Q: The target is a flagellar FlaF family protein from Rhodospirillales.

Target sequence: MAEADFDNLSSLEKDAFGLSRAAVLLDQARENDDAAALTNALNHNLEIWVAIRTFVSKEDNAVPADVRDNLLKLGQYVAEVTFKSAEGLSASDIASLVNINLQISEGLLEGAAS

Starting binder: SLLEELEELYEEIAEVLDETDDDDYREFLRDLAETVEDMIDSARRNPGGSDPTIRRQLNIFSRIFRRFLRAIQ

The two are predicted to dock like this:
């Protein structure tokens, strides 16, 4: 009962937390100029976006089609930047990933408030 | 100040963690507290600057924490 209620009630909060925490890790890796930490943060962030793709691809989700399409496009961008990292990323690239995660996180929290 | 607000959030999370017995809730609270602690460390490295990204993240984590508290009531 309580675990099921926590999972259902907090699924948006868990997703918002995961996205925001990934953004903190990306920012810290950049701040510290730590290549290994950056690689780990990028891969961790990509895993989150792969999970989002899986979720919005399910037939029974309640996500509107335009929101689903946008999330799929954003996830593709995240993958492209993550693959580009082998050539080096600019501060602007990392800032874009951070901003995307924070925008989606804020949107999830606004939906949960309704 | 941003640093004071982050430290207050951390202390509130720690208080709830001390009062919480559920393993899943404790794990969530520990992860949240650890992330806020990382933000405190970053804010301390730049005490003279205002970082709008960290303030945006503080607002997000504060909202997440308050929603968590409401959910366990």
């Amino acid at each position: 009962m309580a675990e099921a209620d926590f999972d259902n009630l907090s699924s948006l909060e868990k997703d918002a937390f995961g996205l925001s925490r990934a953004a903190v890790l990306l920012d810290q890796a950049r701040e510290n100029d730590d290549a290994a930490a950056l690689t780990n943060a990028l891969n961790h962030n990509l895993e989150i976006w792969v999970a989002i793709r899986t979720f919005v691809s399910k037939e029974d989700n309640a996500v509107p089609a335009d929101v689903r399409d946008n999330l799929l496009k954003l996830g593709q961008y995240v993958a492209e930047v993550t693959f580009k990292s082998a050539e080096g990323l600019s501060a602007s690239d990392i800032a874009s990933l951070v901003n995307i995660n924070l925008q989606i996180s804020e949107g999830l929290l606004e939906g949960a408030a309704s | 100040s941003l640093l004071e607000e982050l430290e207050e959030l951390y202390e509130e999370i720690a208080e709830v963690l001390d009062e919480t017995d559920d393993d899943d809730y404790r794990e969530f609270l520990r992860d949240l507290a650890e992330t806020v602690e990382d933000m405190i460390d970053s804010a301390r490295r730049n005490p003279g600057g205002s970082d709008p990204t960290i303030r945006r993240q503080l607002n997000i984590f504060s909202r997440i924490f308050r929603r968590f508290l409401r959910a366990i009531q």

All structures and binding effects here come from computation rather than measurement.

Is Y25P+R56D predicted to gain affinity?

A: No, predicted affinity falls. The binder's Arg56 hydrogen-bonds to target Asn99 and forms a salt bridge with Glu106. Aspartate loses both and may repel that glutamate. Proline gives up most of Tyr25's contact with target Phe6 and probably strains the binder's second helix.

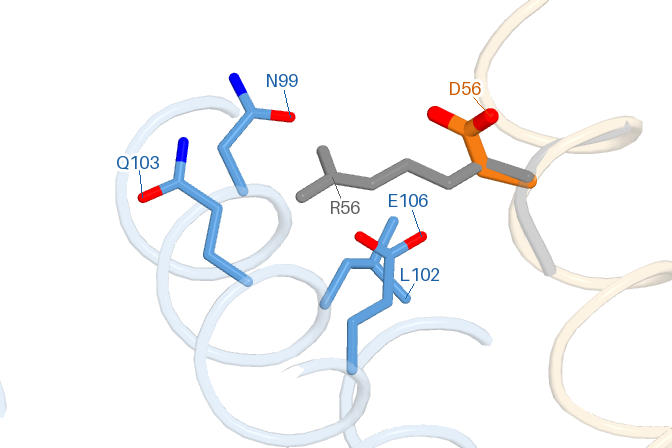
R56D near target Asn99, Leu102 and Glu106, with the old side chain gray, the new one orange and target residues blue. Each close-up shows one of several predicted models, with close polar atoms joined by dashes; some don't hold up in repeat predictions, and the text doesn't count them.

Q: Is I60R+I64K+R67A bad news for modelled binding?

A: Yes, very bad, with no reliable pose. The binder's Ile60 rests on target Leu102 and Glu106, and its Ile64 on Ala16, Phe17 and Leu109. Charges probably suit this largely nonpolar surface poorly, though Arg67's salt bridge to target Glu13 goes too. The starting design remains the incumbent, the best so far.

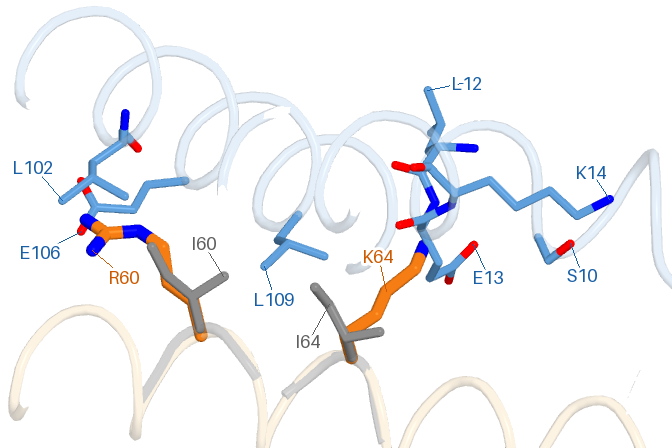
I64K and I60R laid onto the earlier pose, near target Glu13, Leu102, Glu106 and Leu109.

Q: Does Q57R+F61I weaken predicted binding?

A: Yes, greatly. The binder's Phe61 covers target Phe17, Ser20 and Val24, whereas isoleucine keeps no lasting contact. Arg57 pairs with target Asp27 but abandons Val24 and Leu102. The new salt bridge apparently cannot repay the lost packing.

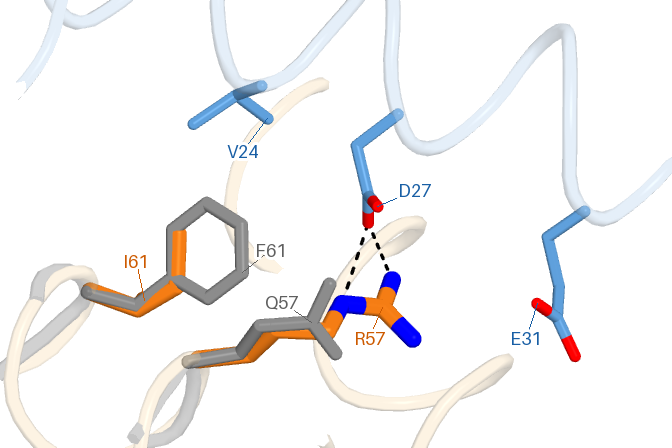
Q57R and F61I near target Val24, Asp27 and Glu31, with the old binder laid onto the new pose.

Q: Would D24T+T35W+S42A+R63I be expected to help or hurt?

A: Hurt, severely, leaving the pose uncertain. Tryptophan may be too bulky where the binder's Thr35 meets target Arg21 and Val24. The swaps also remove hydrogen bonds from Ser42 to target Glu31 and from Arg63 to the backbone of target Leu109, so blame is hard to assign.

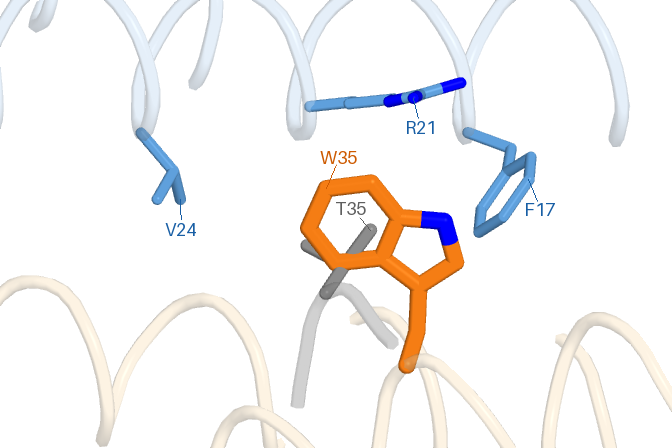
T35W near target Phe17, Arg21 and Val24.

Q: Does Y25Q+T35L+R67A bring a gain in computed affinity?

A: Yes, and this candidate becomes the incumbent. The binder's Leu35 loses threonine's hydrogen bond to target Arg21 but extends its packing to Phe17, plausibly a good trade on a greasy patch. Gln25 leaves target Phe6 to hydrogen-bond with Asn8. Ala67 gives up the bridge to target Glu13, which therefore seems dispensable.

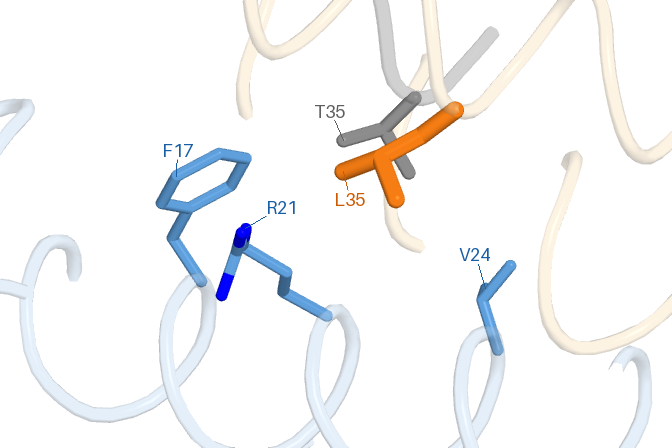
T35L beside target Phe17, Arg21 and Val24.

Q: Is S42F+I60V bad news for predicted binding?

A: Yes, very, and no dependable pose emerges. Phenylalanine cannot reproduce binder Ser42's hydrogen bond to target Glu31 and may crowd it. Valine is shorter than Ile60 and may underfill the space against target Leu102, Glu106 and Leu109. Either could be responsible.

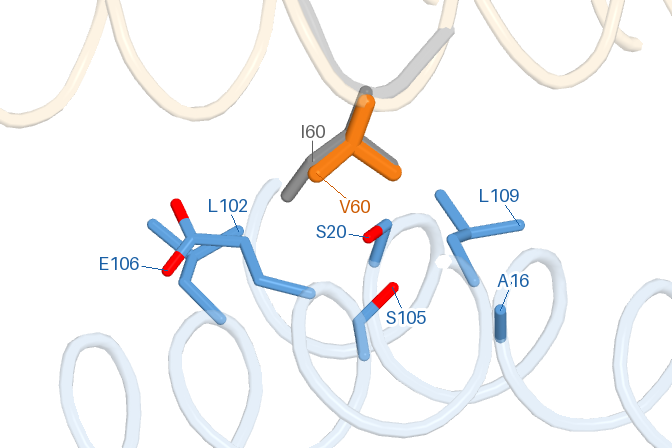
I60V near target Leu102, Glu106 and Leu109.

Q: Does D31E+T53V weaken modelled binding?

A: No, it strengthens it, and both swaps are kept. The binder's Asp31 only grazes target Phe17, while the longer glutamate lies against that ring and forms a salt bridge with target Arg21. That looks the likelier cause, since binder position 53 stays at the interface's fringe.

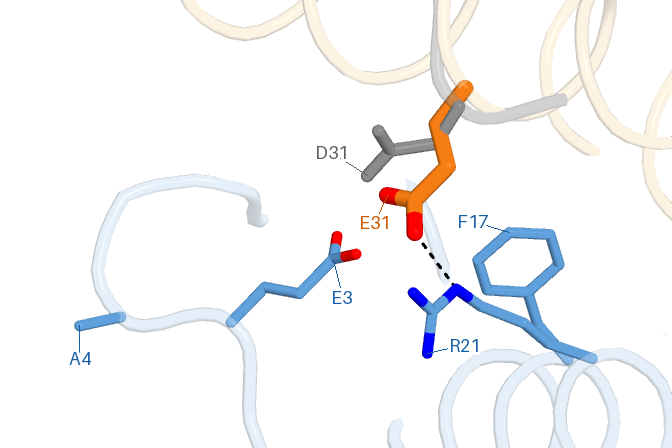
D31E beside target Phe17 and Arg21.

Q: Would S42L+I64A+F68N help or hurt the predicted interaction?

A: Hurt, badly, with no trustworthy pose. Alanine is probably too small to replace the binder's Ile64 against target Ala16, Phe17 and Leu109. The candidate also removes Phe68's ring from target Phe6 and Ser42's hydroxyl from target Glu31.

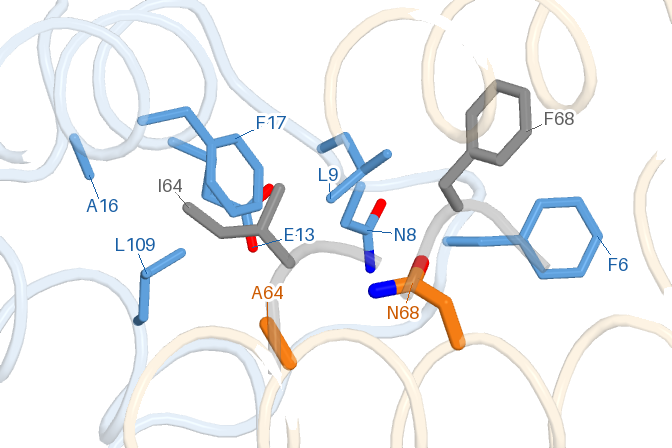
I64A and F68N near target Phe6, Ala16, Phe17 and Leu109.

Q: Is F28V+F61L a predicted gain in affinity?

A: No, a large loss. The binder's Phe28 spans target Phe6, Leu9 and Phe17, but valine reaches only Phe6. Leu61 merely brushes target Ser20, losing Phe17 and Val24. With the earlier isoleucine result, this suggests that position 61 needs a broad ring as well as hydrophobicity.

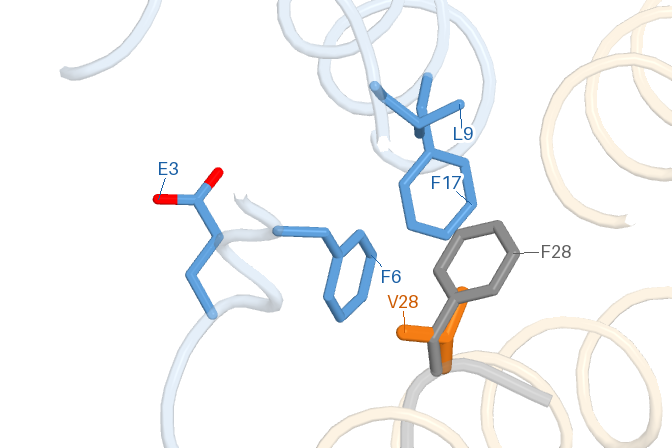
F28V near target Phe6, Leu9 and Phe17.

Q: Is D38A+Q57L bad news for computed binding?

A: No, good news, and it takes over as incumbent. The binder's Leu57 keeps glutamine's contacts with target Val24 and Leu102 and adds Ser20, putting a nonpolar side chain between nonpolar neighbours. Ala38 still touches target Gln28, and shedding a negative charge near target Asp27 and Glu31 may also help.

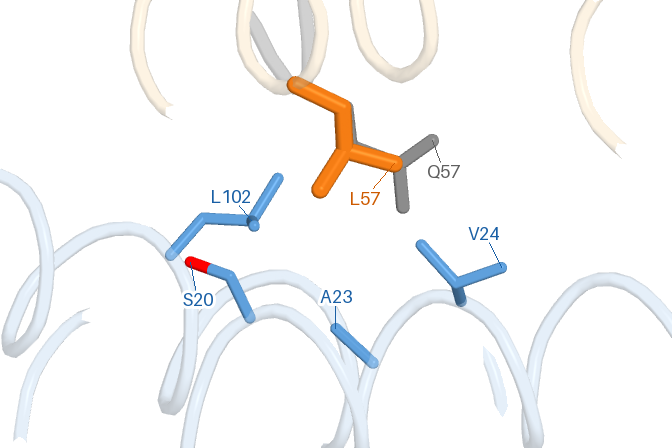
Q57L among target Ser20, Val24 and Leu102.

Q: Does M39L+A43V+G49R+R63V weaken predicted binding?

A: No, it strengthens it, so all these swaps carry forward. Arg49, in a binder loop, gains a salt bridge to target Asp27, despite lying near the like-charged Arg30. Val63 stays on target Leu109 but loses arginine's bond to that backbone and its bridge to Glu110. The binder's Leu39 and Val43 make little or no target contact. The new bridge may contribute, but no swap is isolated.

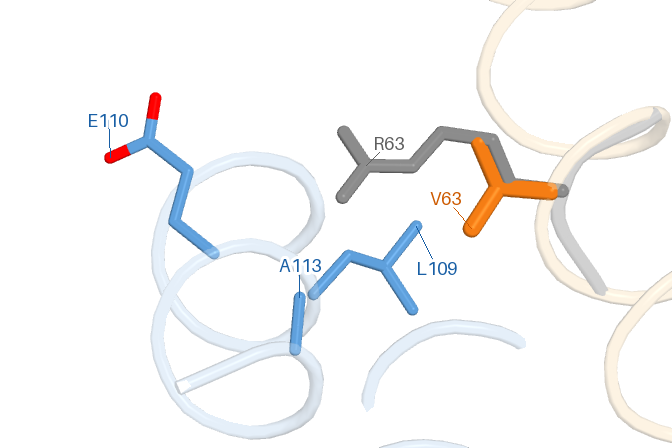
R63V near target Leu109, Glu110 and Ala113.

Q: Would F28L+E31D+L57V be expected to help or hurt?

A: Hurt. Each swap shrinks a binder side chain and costs contact: Leu28 loses target Leu9, Asp31 loses the bridge to target Arg21, and Val57 loses target Ser20. Reach appears to matter even when the chemistry is similar.

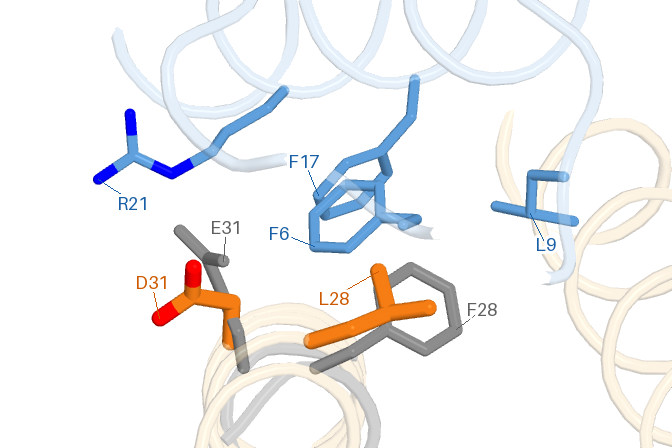
F28L and E31D near target Phe6, Leu9, Phe17 and Arg21.

Q: Does Y10H+E37Q+V63R raise modelled affinity?

A: No, it is about unchanged, and the incumbent stays. Binder positions 10 and 37 have no steady target contact. Arg63 restores its links to target Leu109 and Glu110 without evident benefit, suggesting that R63V did not drive the previous gain.

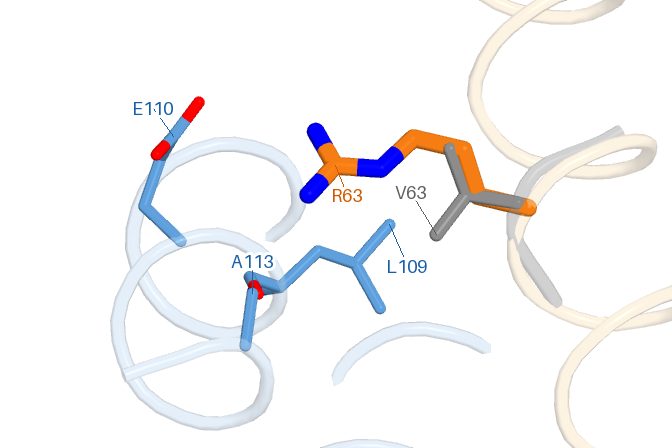
V63R near target Leu109, Glu110 and Ala113.

Q: Is E11D+E37Q bad news for predicted binding?

A: Neither good nor bad, so it is not adopted. Neither binder position engages the target before or after, which probably explains the tolerance.

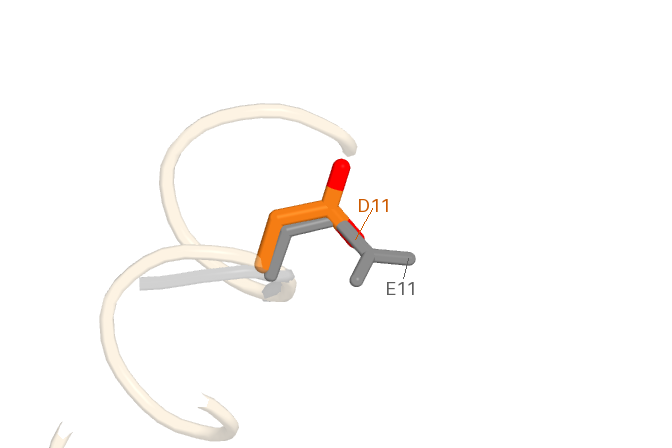
E11D, with no target residue close enough to draw.

Q: Does L35I+I72Y weaken computed binding?

A: No, it looks about the same, and the incumbent holds. The binder's Ile35 covers target Phe17, Arg21 and Val24 as leucine does, so either shape seems to fit. Tyr72 loosens contact with target Asn8 at no apparent net cost.

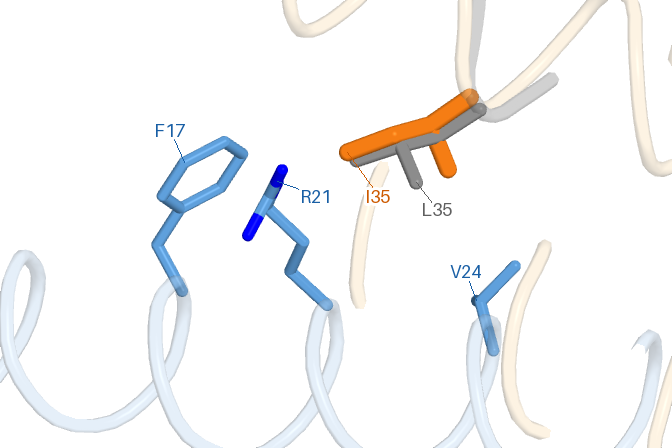
L35I beside target Phe17, Arg21 and Val24.

Q: Would I60N+I64K+A67R help or hurt in the predictions?

A: Hurt, greatly, with no convincing pose. Polar side chains again replace the binder isoleucines covering target Phe17, Leu102 and Leu109. Restoring Arg67 does not rescue this candidate, which reinforces the inference that those isoleucines matter.

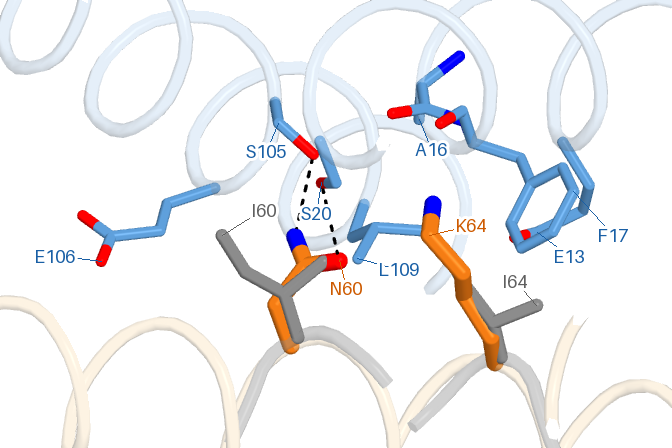
I64K and I60N near target Ala16, Phe17, Glu106 and Leu109.

Q: Which design is best overall?

A: The incumbent, which accumulates Y25Q+T35L+R67A, D31E+T53V, D38A+Q57L and M39L+A43V+G49R+R63V. It is predicted to bind far better than the start, with a confidently modelled interface.

Final binder: SLLEELEELYEEIAEVLDETDDDDQREFLRELAELVEALIDSVRRNPGRSDPVIRRLLNIFSVIFRAFLRAIQ

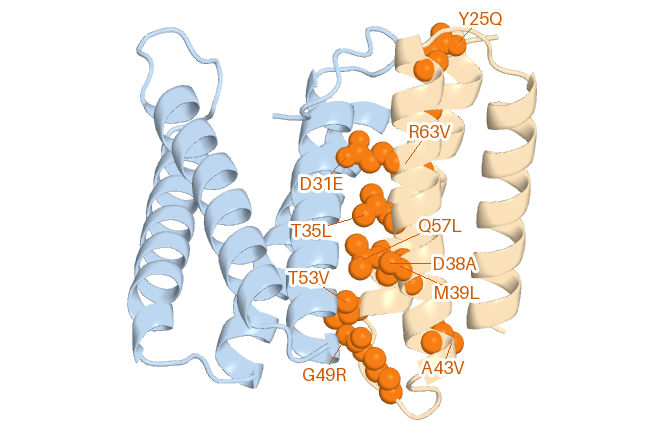
The final complex, with the target pale blue, the binder pale orange and side chains that differ from the start as orange spheres.

Q: What does this target want from a binder?

A: The predictions favor close nonpolar packing over target Phe17, Val24, Leu102 and Leu109. On the binder, that means phenylalanine at 28 and 61, isoleucine at 60 and 64, leucine at 57, and leucine or isoleucine at 35.

Around that core, the favored designs pair binder Glu31 with target Arg21, Arg56 with target Glu106, and Arg49 with target Asp27. Binder Gln25 hydrogen-bonds to target Asn8, and Ser42 to target Glu31. Binder position 63 accepts valine or arginine, and 67 can be alanine.

The predictions argue against shrinking the core side chains or putting charges among them. Proline at binder position 25, tryptophan at 35, aspartate at 56 and losing Ser42 also look risky. Since the swaps always come in groups, these individual preferences remain inferences.